Reshaping a nanobody against antibiotic biosynthesis monooxygenase

The starting design is a 122-residue nanobody, modelled against an antibiotic biosynthesis monooxygenase from Alphaproteobacteria.

Target sequence: MTLKIIVMIETKPGQRAACVEALKRLFDRLSVNPDSLNTKVLLGVDDTGVALVEEWNMTPDAFGRFMANDPAYATFEIEAGAMIAARHVLLSAGEPTWQHQG

Starting nanobody: EVQLQASGGGFVQPGGSLRLSCAASGSLSDFKSVGWFRQAPGKEREFVSAIISGDSTTSYYADSVKGRFTISRDNSKNTVYLQMNSLRAEDTATYYCAPFTLYSYSSFSDYWGQGTQVTVSS

Residues are numbered sequentially along each chain, not by an antibody scheme. The nanobody lies across a helical stretch of the target, roughly Asp61 to Ile78, with its CDR1 loop against target Ala68 and Asn69. Its CDR3 loop reaches between the helices and the neighbouring strands, which carry Ile5, Glu54 and the run from Arg87 to Leu91.

Structures and outcomes alike are computed, not measured, with each effect found by comparing modelled interfaces. Every round mutates the best design so far and is judged against it. Mutations are dropped unless said to be kept.

Round 1. In CDR3, Pro99 rests on target Ala68, while Phe100 lies against Ala74 and Glu77 and makes a backbone hydrogen bond with Ala74. What do P99A and F100L do together?

Result: The pair is predicted to be severely damaging, and the model finds no reliable pose. Proline's rigidity and the aromatic ring may both help seat the loop, but their roles cannot be separated here.

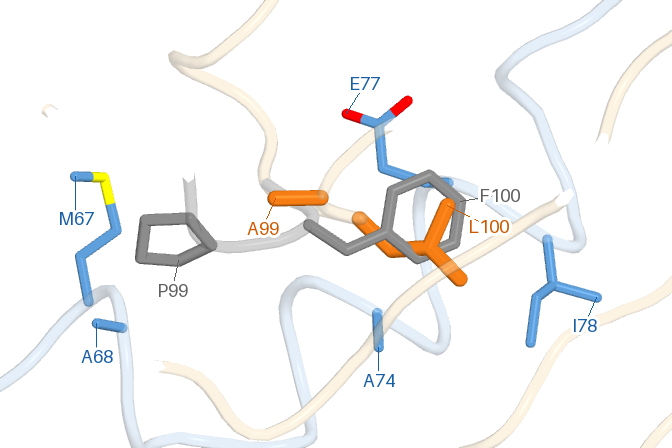
P99A and F100L near target Ala68, Ala74 and Glu77, with old side chains gray, new ones orange and target residues blue. Here and below, any dashes link polar atoms that lie close in one sampled model; the text goes by what most predictions agree on, which may be fewer bonds.

Round 2. The binder's Tyr105 hydrogen-bonds to target Glu77 and leans on both it and Arg87. How does Y105W fare?

Result: The design is less likely to bind, by the model. Tryptophan retains the hydrogen bond and the Arg87 contact but no longer packs against Glu77, so the larger ring may fit less well between them.

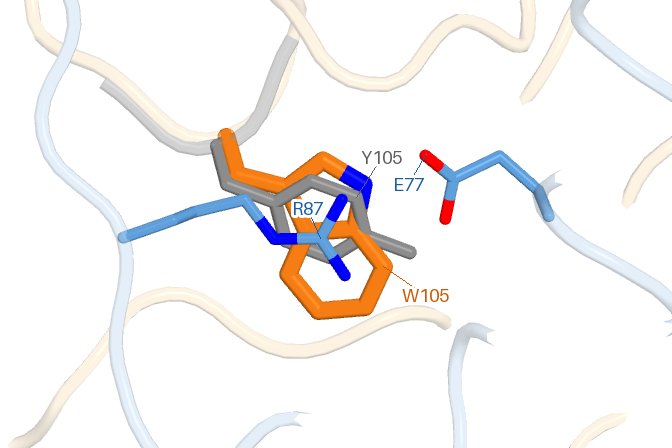
Y105W beside target Glu77 and Arg87.

Round 3. Thr101 of CDR3 nestles against target Met67 and Tyr73. What follows from T101N?

Result: The variant is predicted to bind worse. Asparagine touches Tyr73 but not Met67, and the binder's Val2 leaves target Arg65. A longer, more polar side chain may sit awkwardly in this largely hydrophobic spot.

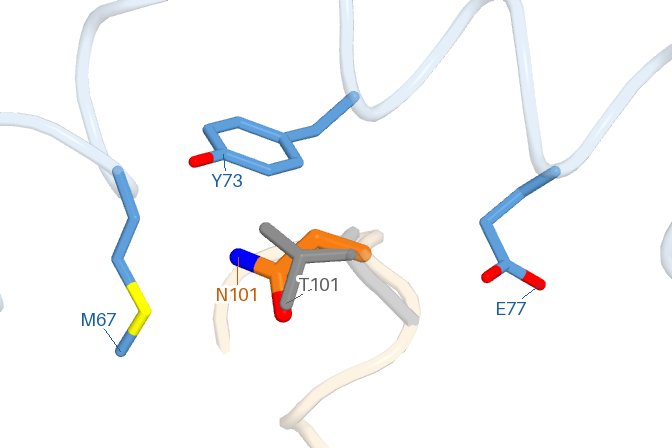
T101N with target Met67, Tyr73 and Glu77.

Round 4. T101G removes the side chain that meets target Met67 and Tyr73. How does the design respond?

Result: It is far less likely to bind, by the model, and has no trustworthy pose. Glycine probably leaves a gap and makes the loop too flexible.

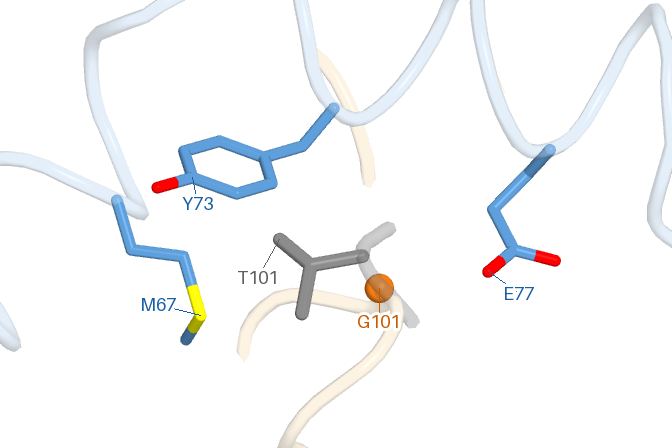
T101G with target Met67, Tyr73 and Glu77.

Round 5. In CDR1, Asp30 only grazes target Ala68 and Asn69, while Phe31 presses on Ala68. What is the effect of D30T with F31V?

Result: Predicted binding is much worse. Both new residues merely brush the target. Despite small gains elsewhere, the binder's Val2, Lys32 and Trp112 lose their packing on Arg65, Asn69 and Gly64, respectively. CDR1 may have shifted, though neither mutation can be singled out.

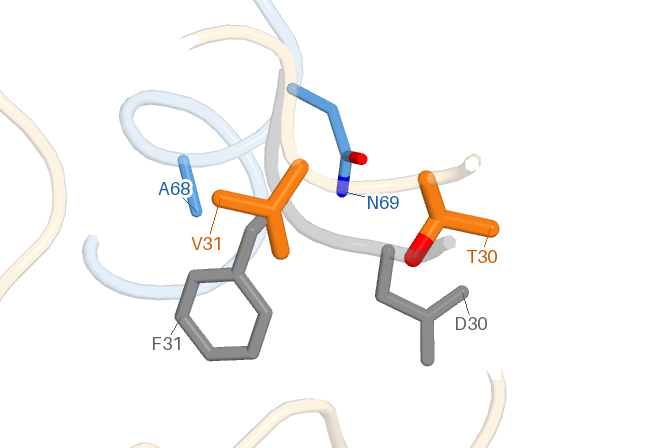
D30T and F31V beside target Ala68 and Asn69.

Round 6. Ser106 of CDR3 touches target Val89, and Phe108 lies on Met67 and Leu91. What happens with S106N and F108N?

Result: The pair is predicted to be advantageous, and both mutations are kept. Each asparagine makes a backbone-to-backbone hydrogen bond with Val89. Asn106 also rests on His88, while Asn108 contacts Leu90 and bonds to the backbone of Leu91. The binder's Tyr105 gains a hydrogen bond to Arg87, and its framework Glu44 reaches Ala86. The loop appears to pair with the strand's edge, which may outweigh the lost aromatic packing.

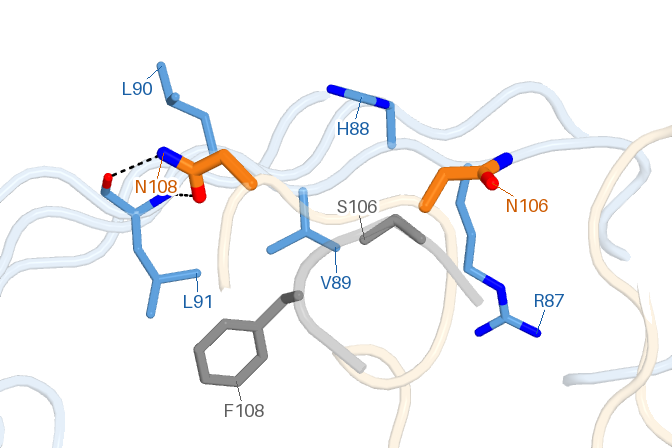
S106N and F108N along target Arg87 to Leu91, with the old binder laid onto the new pose.

Round 7. The binder's Leu102 tucks against target Tyr73 and Phe76, and its backbone hydrogen-bonds to Glu77. What does L102Y do?

Result: The model predicts much worse binding and cannot place the nanobody with confidence. Tyrosine is probably too long and polar for this hydrophobic recess.

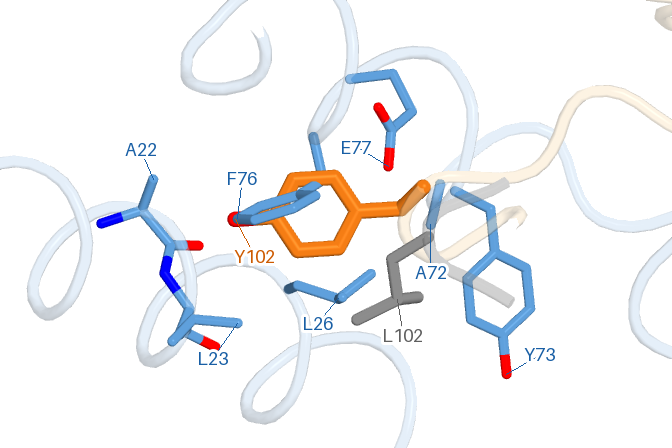
L102Y near target Leu23, Leu26, Tyr73 and Phe76, with the variant laid onto the earlier design's pose.

Round 8. The binder's Thr101 sits against target Met67 and Tyr73, and its Asn106 contacts His88 and the Val89 backbone. How do T101L and N106Q fare?

Result: Together they make binding far less likely, by the model, and no dependable pose emerges. Both side chains grow, so crowding at either site could be responsible.

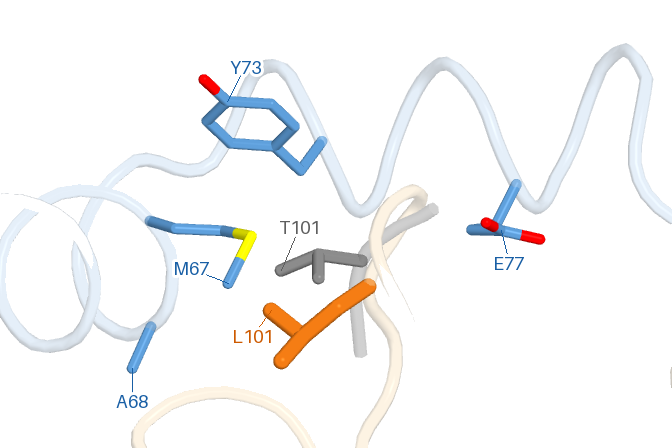
T101L with target Met67, Ala68 and Tyr73.

Round 9. Tyr111, late in CDR3, now lies on target Gly64. What comes of Y111V?

Result: The mutation is predicted to be damaging. Valine makes no lasting contact with the target. Glycine leaves a flat patch on a helix that a ring can cover, and valine is probably too short to reach it.

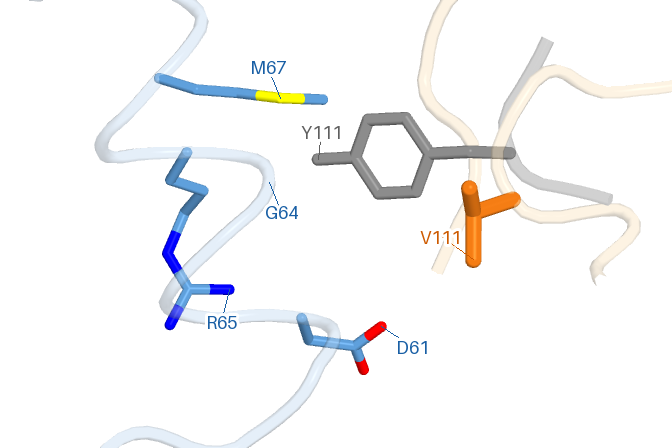
Y111V facing target Asp61, Gly64, Arg65 and Met67.

Round 10. The binder's Tyr103 sits among target Ile5, Val7, Phe63, Met67 and Tyr73 and hydrogen-bonds to Glu54, while its Asn106 lies along His88 and Val89. What do Y103G and N106Y do?

Result: The variant is predicted to bind far worse, with no credible pose. Emptying the pocket around Tyr103 is a plausible cause, though the added bulk at 106 may contribute.

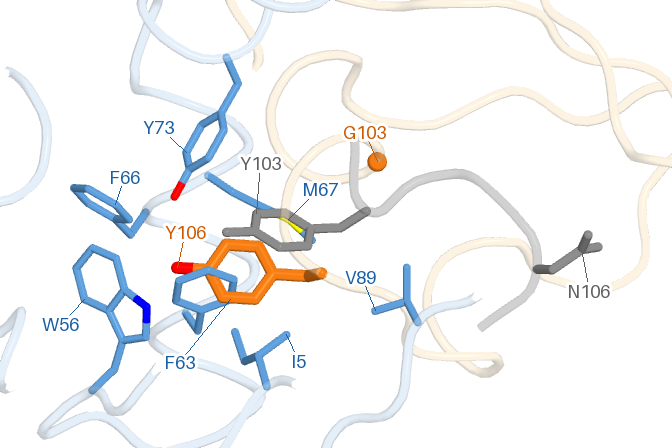
Y103G and N106Y with target Ile5, Phe63, Met67, Tyr73 and Val89, the variant laid onto the earlier design's pose.

Round 11. In CDR3, Ser109 touches target Leu91, and Tyr111 covers Gly64. What is the effect of S109L with Y111W?

Result: The design is more likely to bind, by the model, and both mutations are carried forward. Leu109 meets Leu91 with a hydrophobic side chain, and Trp111 spreads across Asp61, Gly64 and Arg65. Either or both may help by burying more surface.

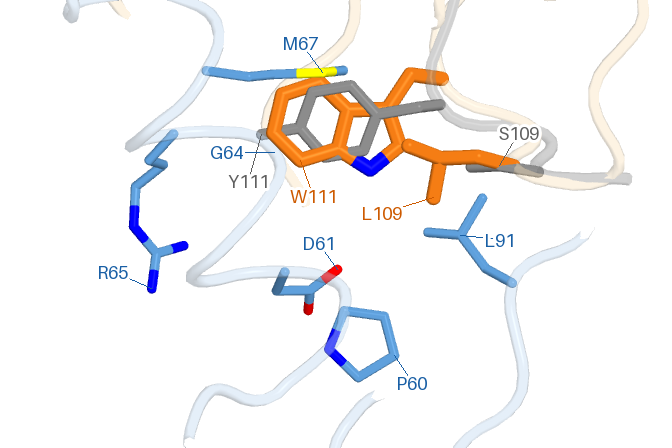
S109L and Y111W with target Asp61, Gly64, Arg65 and Leu91.

Round 12. The binder's Tyr103 still occupies the pocket lined by target Ile5, Val7, Phe63, Met67 and Tyr73, bonding to Glu54. How does Y103D fare?

Result: It is predicted to be severely damaging, leaving the pose uncertain. Like glycine, aspartate cannot fill the pocket, and it would also bury a negative charge near Glu54.

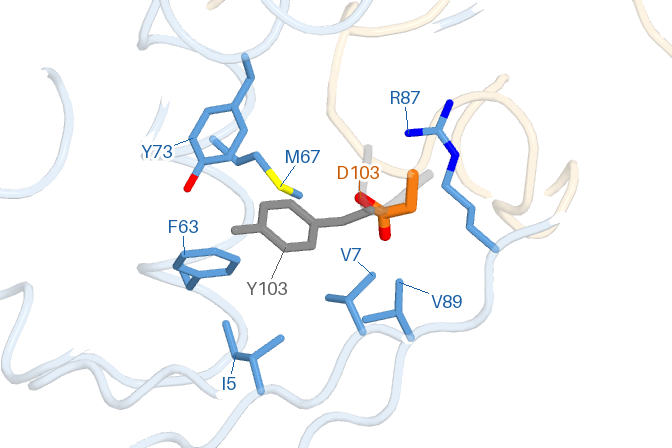
Y103D among target Ile5, Val7, Phe63, Met67 and Tyr73.

Round 13. The binder's Leu102 contacts target Tyr73, Phe76 and Glu77, and its Tyr105 lies against Arg87 and hydrogen-bonds to it. What follows from L102A with Y105H?

Result: Binding becomes far less likely, by the model, which settles on no convincing pose. Alanine may underfill the recess and histidine may engage Arg87 poorly, but neither is tested alone.

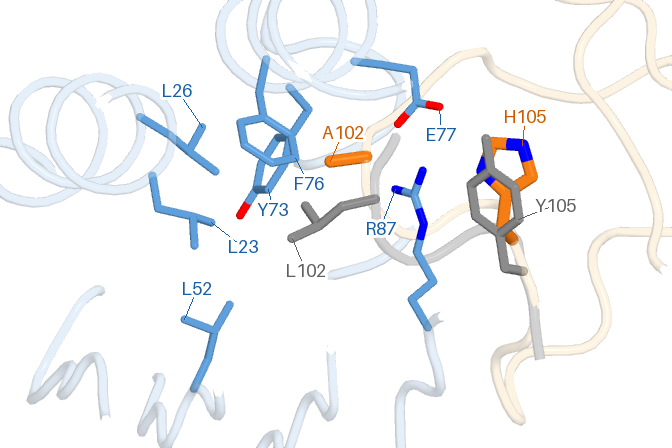
L102A and Y105H with target Tyr73, Phe76, Glu77 and Arg87.

Round 14. Phe100 of CDR3 rests on target Ala74 and Glu77. What does F100W do?

Result: The mutation is predicted to be tolerated, with no clear gain, so phenylalanine stays. Tryptophan holds both contacts and also reaches Ile78. There seems to be room for a larger ring but little reward for it.

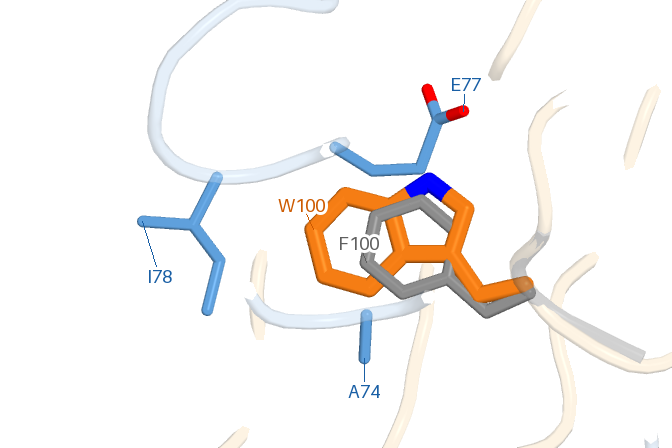
F100W against target Ala74, Glu77 and Ile78.

Round 15. The binder's Phe31 presses on target Ala68, and its Thr101 on Met67 and Tyr73. How do F31A and T101S fare?

Result: Predicted binding is about the same, and the pair is not adopted. Both smaller residues only skim the target. CDR1 loses a hydrogen bond from Asp30 but may compensate, as Leu28 reaches target Gly64, Lys32 bonds to Asn69 and Ser33 bonds to Ala68. The ring at 31 thus looks dispensable here. Serine's acceptance, unlike that of asparagine or glycine, suggests that 101 suits a small side chain with a hydroxyl.

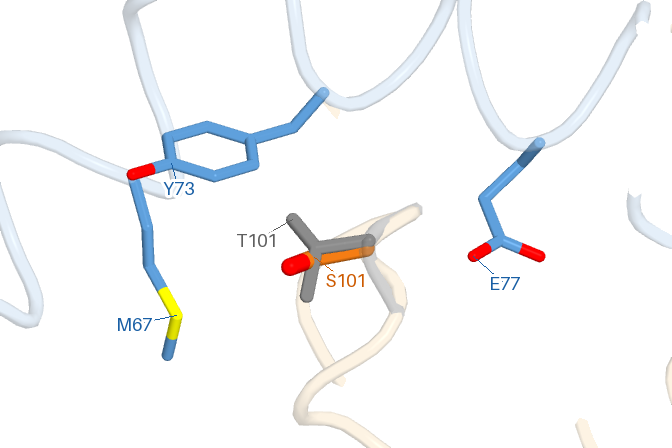
T101S with target Met67, Tyr73 and Glu77.

Round 16. The binder's Phe31 contacts target Ala68, while its Leu102 sits against Tyr73 and Phe76 and bonds to Glu77. What happens with F31R and L102T?

Result: The design is predicted to bind much worse. Arg31 hardly meets the target, and the binder's Asp30 and Lys32 lose their backbone bonds to Asn69 and Ala68. Thr102 keeps the Glu77 bond but trades the aromatic residues for Arg87. New contacts from the binder's Trp111 do not make up the difference. Vacating the recess may be costly, though the CDR1 change could matter too.

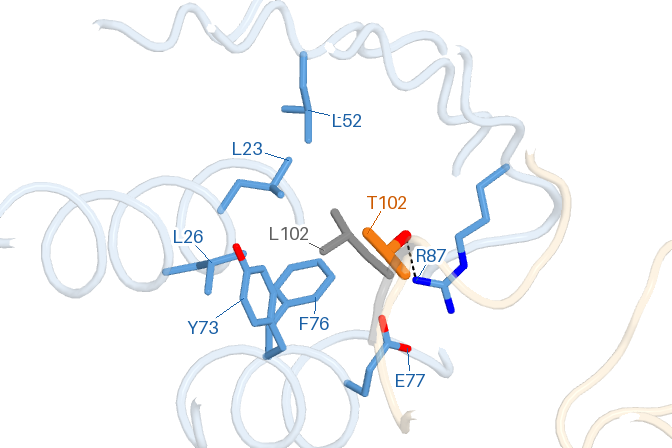
L102T with target Tyr73, Phe76, Glu77 and Arg87.

Round 17. The binder's Tyr105 lies along target Arg87 and hydrogen-bonds to it. What is the effect of Y105D?

Result: It is predicted to be strongly damaging. Despite their opposite charges, Asp105 scarcely reaches Arg87. The binder's Asn106 and Asn108 both lose their backbone bonds with Val89, and its Glu44 leaves Ala86. Since tryptophan is also unfavorable, tyrosine's particular shape may be what holds the loop beside the strand.

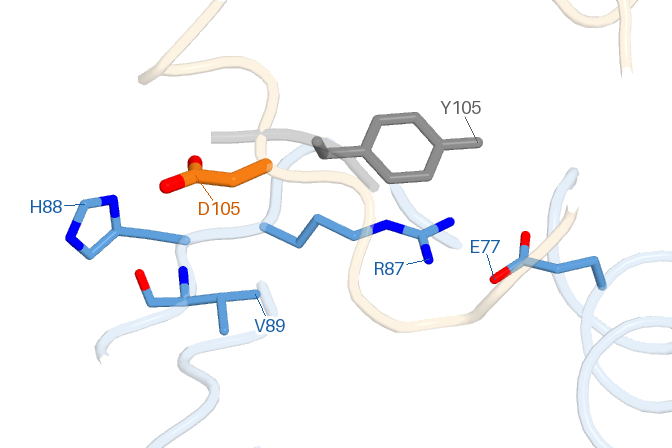
Y105D near target Glu77, Arg87, His88 and Val89.

Round 18. Lys32 of CDR1 leans on target Asn69 and makes a backbone hydrogen bond with Ala68. What comes of K32S?

Result: The variant is predicted to bind better, and the mutation is kept. Ser32 preserves those contacts, adds hydrogen bonds to the backbone of Ala68 and Asn69, and touches Pro71. The binder's Phe100 regains its backbone bond with Ala74, and its Ile52 reaches Ile78. A short hydroxyl side chain probably caps the end of the target helix in a way that lysine cannot.

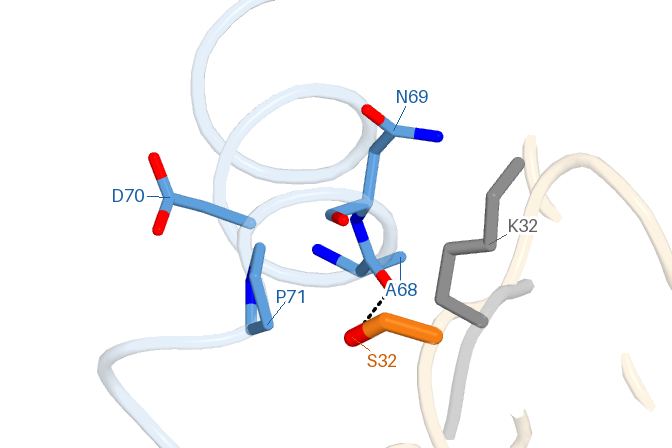
K32S with target Ala68, Asn69, Asp70 and Pro71.

The best design overall carries K32S, S106N, F108N, S109L and Y111W. By the model, it is far more likely to bind than the starting nanobody, and its interface is predicted with confidence.

Final nanobody: EVQLQASGGGFVQPGGSLRLSCAASGSLSDFSSVGWFRQAPGKEREFVSAIISGDSTTSYYADSVKGRFTISRDNSKNTVYLQMNSLRAEDTATYYCAPFTLYSYNSNLDWWGQGTQVTVSS

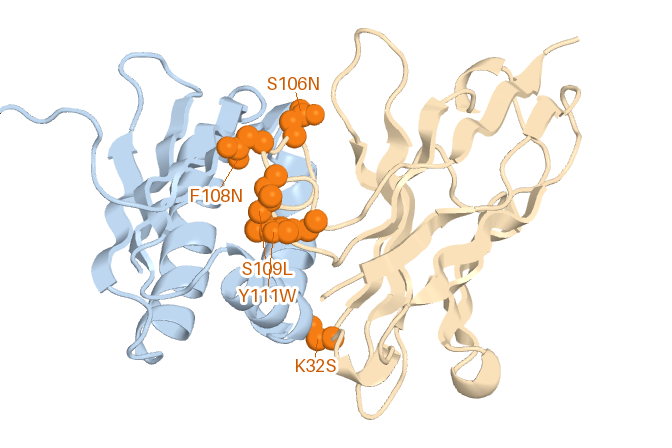
The whole final complex, with the target pale blue, the binder pale orange and the side chains that differ from the start as orange spheres.

The predictions favor a binder whose CDR3 fits closely between the target's helices and strands. Tyrosine at 103 fills a hydrophobic pocket and bonds to target Glu54, leucine at 102 meets Tyr73 and Phe76, and tyrosine at 105 lies along Arg87. Position 101 suits threonine or perhaps serine, while 100 accepts phenylalanine or tryptophan, with proline retained at 99.

Around that core, the model favors asparagines at 106 and 108 pairing with the target strand at Val89, and leucine at 109 with tryptophan at 111, covering Leu91 and Gly64. Each of these gains is shown only as a pair. In CDR1, it favors serine at 32 for bonding to the backbone of Ala68 and Asn69.

The predictions argue against aspartate at 103 or 105, tryptophan at 105, tyrosine at 102, glycine or asparagine at 101, and a short side chain such as valine at 111. Shrinking 102 or enlarging 106 also looks risky, though that evidence comes only from paired mutations.